# Shaping a nanobody against a DUF2922 protein

The target was a DUF2922 domain-containing protein from Secundilactobacillus.

Target sequence: MKNEEKTVLQLRFKGTDDKVHTFSFPKAAAGLTTEIIADAMNAIATLGLFDRKGVTLYVSAVSGAYVKTTTQELYTV

Starting nanobody, numbered sequentially along the chain: DVQLVESGGGLVQPGGSLRLSCAASGFTLSTMLAGWFRQAPGKEREFIGAIIWVIGLTFYAVSVKGRFTISRDNSKNTLYLQMNSLRPEDTAVYYCAAARRVYGLDSRYFAYWGQGTLVTVSS

In silico complex, binder last:
Amino acid sequence: MKNEEKTVLQLRFKGTDDKVHTFSFPKAAAGLTTEIIADAMNAIATLGLFDRKGVTLYVSAVSGAYVKTTTQELYTV
Amino acid sequence: DVQLVESGGGLVQPGGSLRLSCAASGFTLSTMLAGWFRQAPGKEREFIGAIIWVIGLTFYAVSVKGRFTISRDNSKNTLYLQMNSLRPEDTAVYYCAAARRVYGLDSRYFAYWGQGTLVTVSS
């Protein structure tokens, strides 16, 4: 039986299209504090460097989270 | 006191590779925007690329995207620039720079600077 666990830092922003866009960091350090995450998100929003088809994706911060995904494989051949 | 010290500059042939290092002392890079600028003779200082240290997000000027790679070593408080596929127009003095707060990528927003290391790309 095979168990896998992955943790990804996901930073969610509102873009110029007023939609939510997720910026994912699978190799981010664990245990970043709320203050550090807020500072990083403010930096990304201030730089405004990530555009797609005329939309700036990461304009204002919405949320940041560590997302842990656990997979338990119950049957294999 | 606070210092950034670049190393690794030198003479390299077109198409070659070179790796620059920037060691910080007197403060940590772990809470900063850190990056690289260059200045060719008779030209203005040009932004090359940077990293938001804590999350490892890198970004680059169009002129070097795909050829240059920024990395960091948190344990050594050191920033790196790997330069591949070098061209004669990459000849410049390369500067390491850092900012505690992100206001933009203009050189005036970076409070900490090294003294520069010369890279010459010539046959």

All structures and binding effects described here were computed, and none was measured at the bench.

## CDR2 and CDR3 against the target's helices and strands

Carrying T58L in CDR2, the binder was predicted to bind much like the starting design. Neither threonine nor leucine kept up a contact with the target. Nearby, binder V54 gained a backbone hydrogen bond to target A29 and binder F59 reached target F50, but these brought no net benefit, and the starting design remained the current lead.

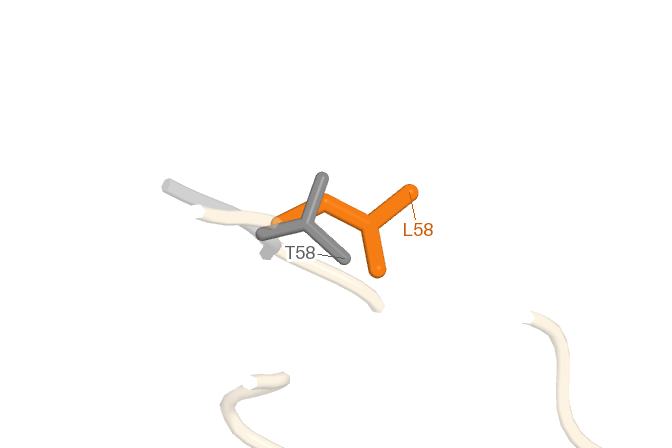
T58L, with the old side chain gray and the new one orange; target residues, blue in other close-ups, are too distant to appear. Only one of the repeated predictions is pictured each time, with dashes for its possible hydrogen bonds; the text goes by what most predictions agree on, which may be fewer bonds.

Once V102A was in CDR3, predicted affinity was lower. The valine had rested against A43 and L47 on a target helix, whereas alanine reached only A43. Removing two methyl groups probably left part of that nonpolar surface uncovered, and the valine stayed.

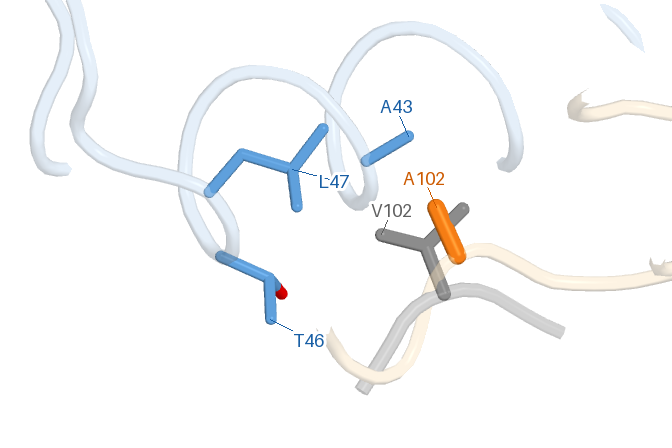
V102A beside target A43, T46 and L47.

When I55L was applied to CDR2, modelled binding went up. Isoleucine had touched target F25 and A40; leucine kept both and added L11 and I44. The two side chains are the same size, but leucine branches one carbon farther from the backbone, which apparently fitted it better between the target's strands and helix. This candidate became the current lead.

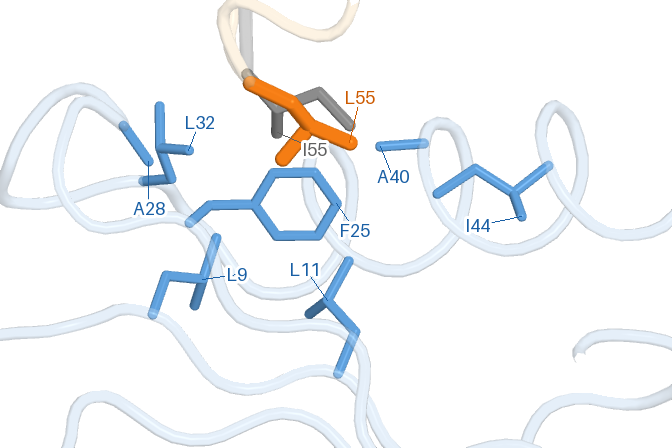
I55L among target L9, L11, F25, A40 and I44.

Our calculations indicated that V54L strongly disfavored complex formation. In the current lead, binder V54 lay against target L32 and I36 and made a backbone-to-backbone hydrogen bond with target A29. Leucine retained only the L32 contact. Binder L29 now met target I36, and binder M32 met target D39 and A40, suggesting that the longer side chain had shifted how the nanobody sat. The mutation was dropped.

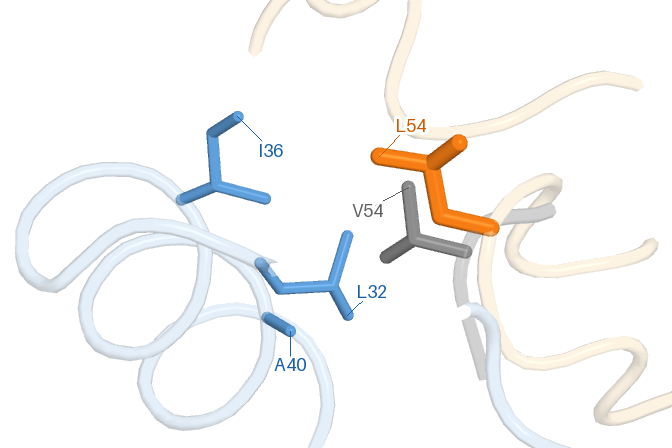
V54L next to target L32, I36 and A40.

## CDR1 and the pocket around target F25

For M32L in CDR1, the model returned essentially unaltered binding. The binder's methionine had no lasting contact with the target in the current lead, and leucine made none either, so the exchange seemed to have little to act on. Methionine was retained.

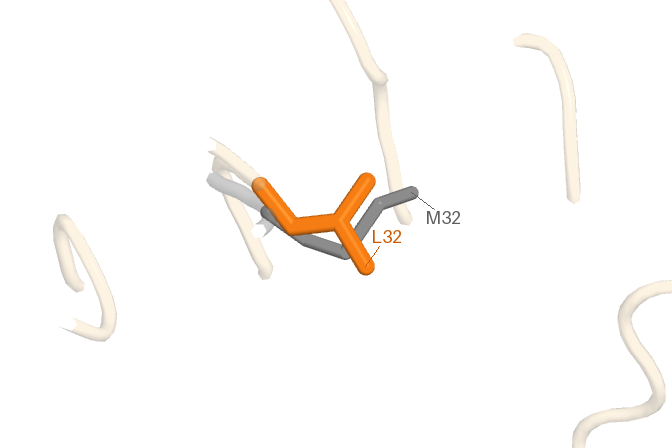
M32L on the binder, with no target residue near enough to draw.

Carrying L55F, the binder was expected to bind far worse than the current lead. Phenylalanine kept the leucine's contacts with target L11, F25, A40 and I44 and added L9 and I37, while binder I52 also reached target I44. The contacts alone did not explain the loss. A rigid ring may have crowded a pocket that leucine already filled, since touching more residues need not mean fitting them well. Leucine stayed.

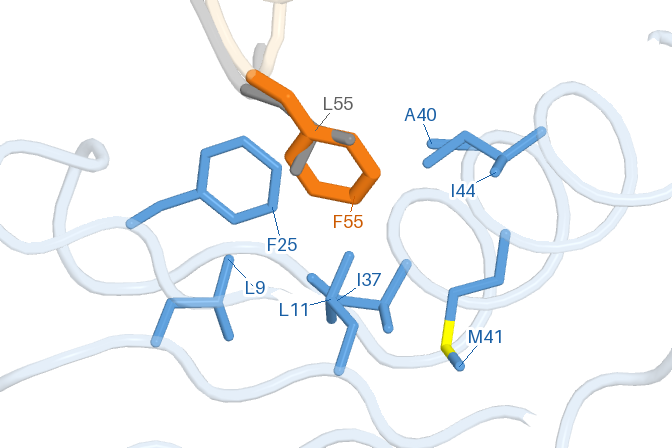
L55F surrounded by target L9, L11, F25, I37, A40 and I44.

## The flanks at target L47 and I36

With L105W in the sequence, computed affinity was lower. The CDR3 leucine had leaned on target L47, and tryptophan extended that contact to L49. The extra reach did not account for the decline, though the bulky indole may have been awkward to accommodate in the loop. The candidate was set aside.

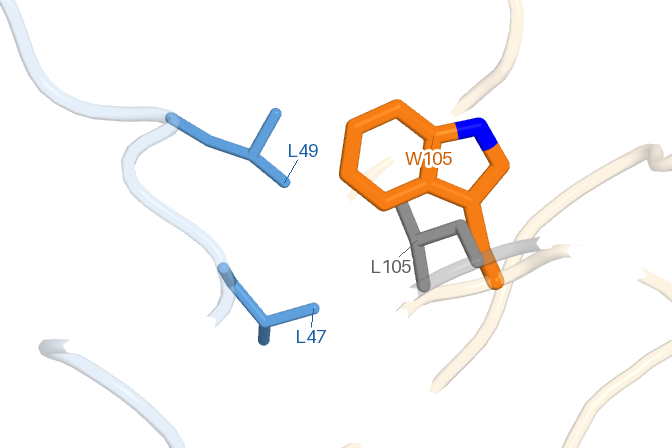
L105W alongside target L47 and L49.

When G104A was introduced into CDR3, predicted binding went down. Glycine had only grazed target T46 and L47, and alanine brushed L47 alone. Glycine permits backbone angles and close approaches that other residues resist, so even a methyl group may have disturbed the loop while adding no useful packing. Glycine was kept.

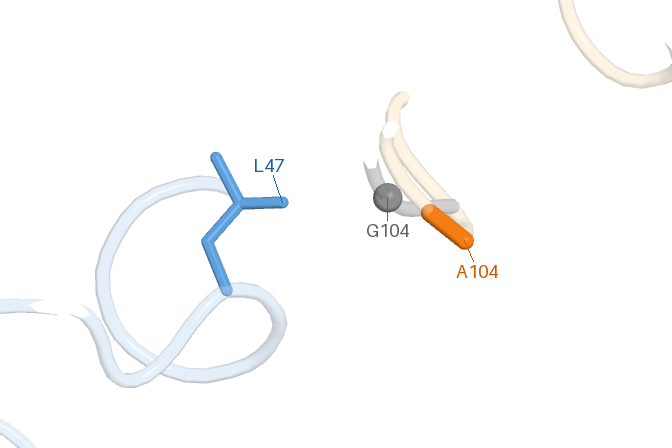
G104A near target L47.

The calculations indicated that V54R weighed heavily against complex formation. Valine had supplied the backbone hydrogen bond to target A29 and nonpolar contacts with target L32 and I36. With arginine, the binder could not be placed reliably, so no new contacts could be read. A long, charged side chain plausibly suited that greasy patch poorly, and it was not carried forward.

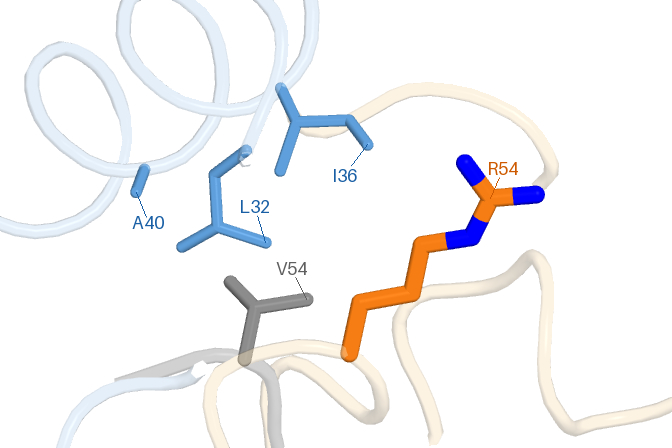
V54R with target L32, I36 and A40.

The model's verdict on G104F was severely impaired binding. Despite its size, phenylalanine found no stable contact with the target, and glycine's faint touches on target T46 and L47 were gone. As with alanine, the likely difficulty was a lack of room or backbone freedom for a side chain. The current lead stood.

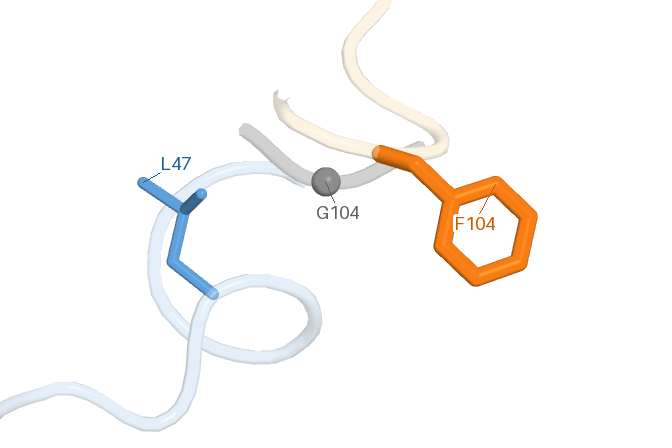
G104F in the vicinity of target L47.

Carrying V54A, the binder was predicted to bind about as well as the current lead. Alanine only skimmed target L32 and I36, and the hydrogen bond to A29 was no longer seen. Binder T31 picked up target I36 and binder I52 picked up target A40, perhaps compensating. Position 54 thus appeared to tolerate shrinking much better than lengthening, but with nothing gained, valine remained.

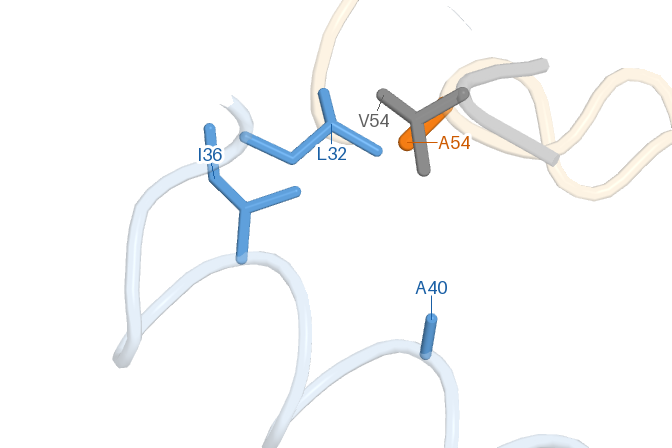
V54A facing target L32, I36 and A40.

Once G104Q was in place, affinity was expected to be lower. Glutamine made only a glancing contact with target T46 and gave up glycine's light touch on L47. Binder I52 gained target A40, but binder V102 lost target A43, hinting that the disturbance had spread along CDR3. Small, aromatic and polar replacements had all fared worse than glycine, which stayed.

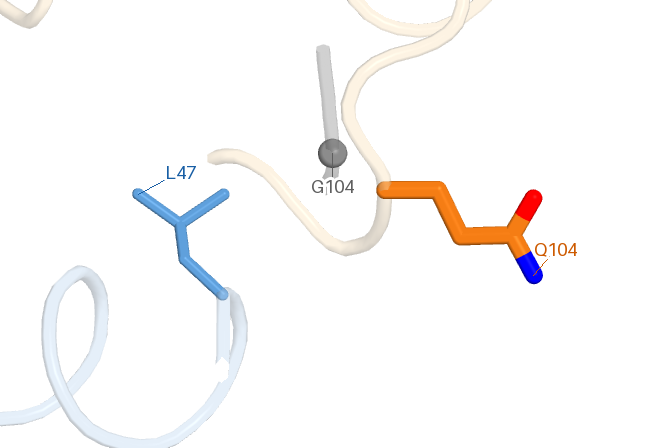
G104Q close to target L47.

## The nonpolar surface around target A40 and A43

When V102Y was applied, modelled binding fell sharply. Valine had bridged target A43 and L47, whereas tyrosine lay against D39 and A43, a helical turn away from L47. The ring was probably too long for the valine's site and traded a good hydrophobic partner for an acidic one. Like alanine at this position, it lost L47 and was not adopted.

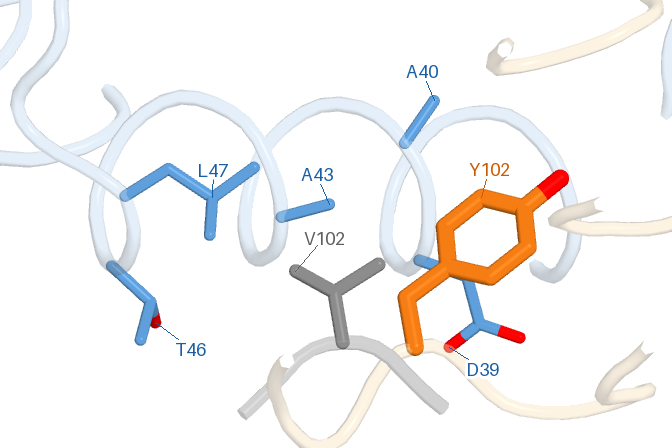
V102Y along target D39, A40, A43, T46 and L47.

Our calculations indicated that L55M markedly disfavored the complex. Methionine held on to target F25 and A40 and reached L9, but it lost L11 and I44, the very contacts leucine had added over isoleucine. An unbranched, flexible chain probably filled the pocket less snugly and cost more to immobilize. The current lead kept its leucine.

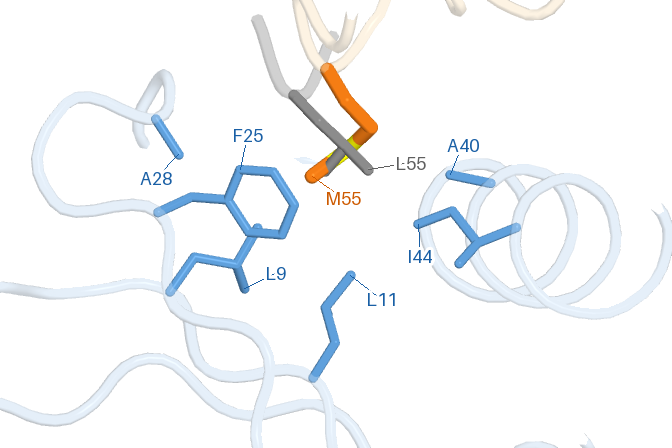
L55M amid target L9, L11, F25, A40 and I44.

## In and around CDR1 and CDR3

For A34M in CDR1, the model reported improved binding. Neither alanine nor methionine engaged the target steadily, but contacts appeared elsewhere. Binder M32 settled against target D39 and A40, and the binder's framework residue R72 formed a hydrogen bond to the backbone of target K27. The larger side chain may have altered the nanobody's own packing and so repositioned these residues. This candidate, carrying I55L and A34M, became the current lead.

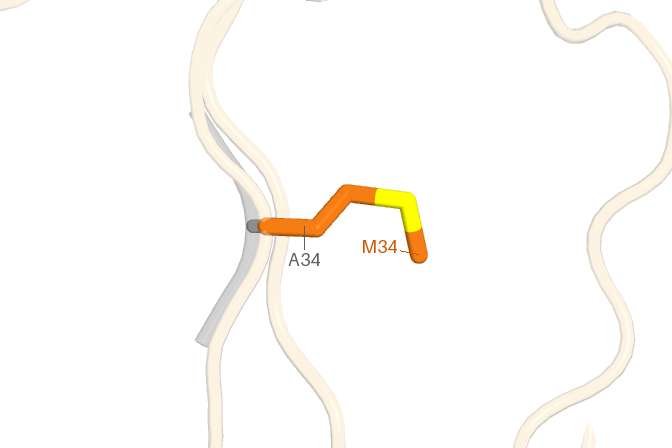
A34M, with no target residue within drawing distance.

Carrying F110Y in CDR3, the binder was predicted to bind better than the current lead. Neither ring had a persistent target contact, and the new interaction was in CDR2, where binder F59 met target F50. That contact had also appeared with T58L without any benefit, so it was unlikely to be the whole explanation. The added hydroxyl may have helped to steady the loops. F110Y joined I55L and A34M in the current lead.

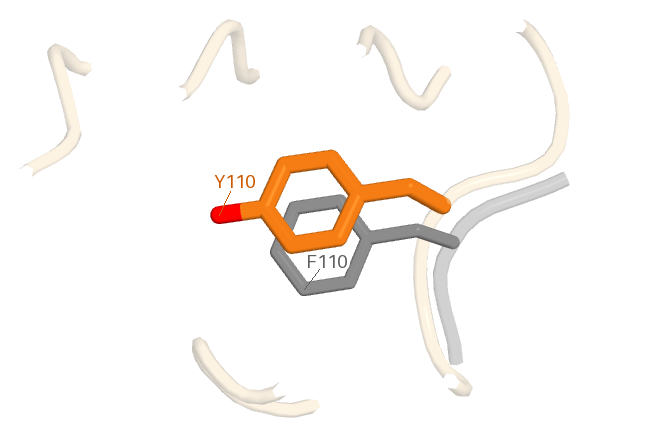
F110Y, with the target too far away to be shown.

With R101K in the sequence, computed affinity was about the same. This CDR3 mutation preserved the positive charge, and neither arginine nor lysine held a contact with the target, consistent with a position that contributed little directly. Arginine was left in place.

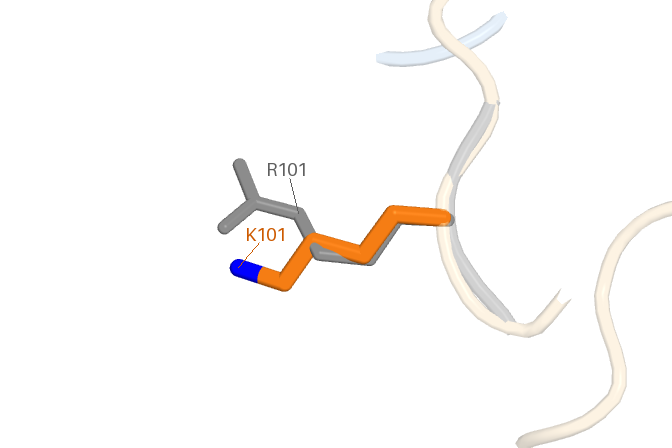
R101K, without any target residue close enough to include.

When V102H was applied to the binder, predicted binding dropped steeply. Histidine lost the valine's hold on target A43 and L47 and found no steady replacement. Binder L33 and I52 took over target L47 and A43, respectively, and binder Y103 hydrogen-bonded to target D39. Meanwhile, the hydrogen bonds from binder V54 and R72 to target A29 and K27 disappeared, and binder L55 parted from target I44. A larger, polar ring at this nonpolar site seemed to have unseated the binder well beyond CDR3, and the mutation was discarded.

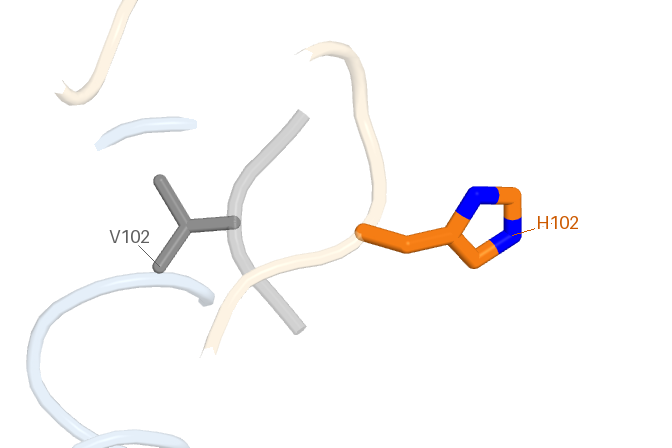
V102H, with the old binder laid onto the new pose and no target residue near enough to draw.

## The interface as a whole

The best design overall carried A34M, I55L and F110Y. It was predicted to bind far better than the starting nanobody, and its interface was modelled with confidence.

Final sequence: DVQLVESGGGLVQPGGSLRLSCAASGFTLSTMLMGWFRQAPGKEREFIGAIIWVLGLTFYAVSVKGRFTISRDNSKNTLYLQMNSLRPEDTAVYYCAAARRVYGLDSRYYAYWGQGTLVTVSS

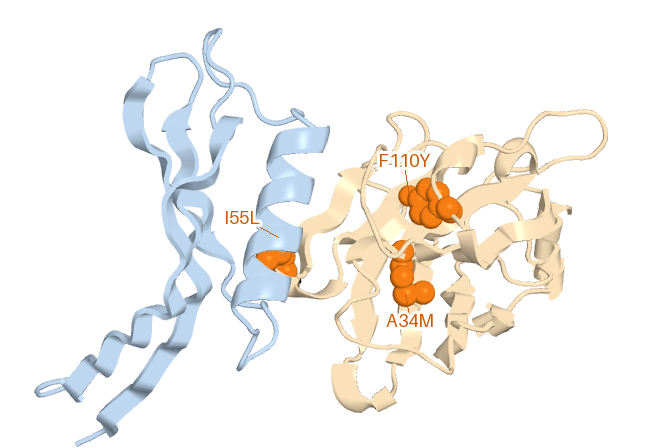
The final complex, with the target pale blue, the binder pale orange and the side chains changed by A34M, I55L and F110Y as orange spheres.

The predictions favored a mostly hydrophobic interface built from closely fitted side chains. CDR2 carried much of it: binder L55 sat among target L11, F25, A40 and I44, binder L57 covered target F23, F25, I44 and F50, and binder F59 lay on target L47, L49 and F50. Positions 57 and 59 were never varied, so their preferences remained open. From CDR3, binder V102 spanned target A43 and L47, with binder L105 also resting on L47. Binder M32 added packing against target D39 and A40, while binder V54 and R72 hydrogen-bonded to the target's loop backbone.

On the binder, the models preferred leucine at 55, valine at 102, a small nonpolar residue such as valine or alanine at 54, glycine at 104, and leucine over tryptophan at 105. They also favored methionine at 34 and tyrosine at 110, which probably helped indirectly. They argued against longer or charged side chains at 54, phenylalanine or methionine at 55, either trimming or adding a ring at 102, and every side chain tried at 104. Where the binder met this target, predicted binding rewarded a matching shape more than added bulk.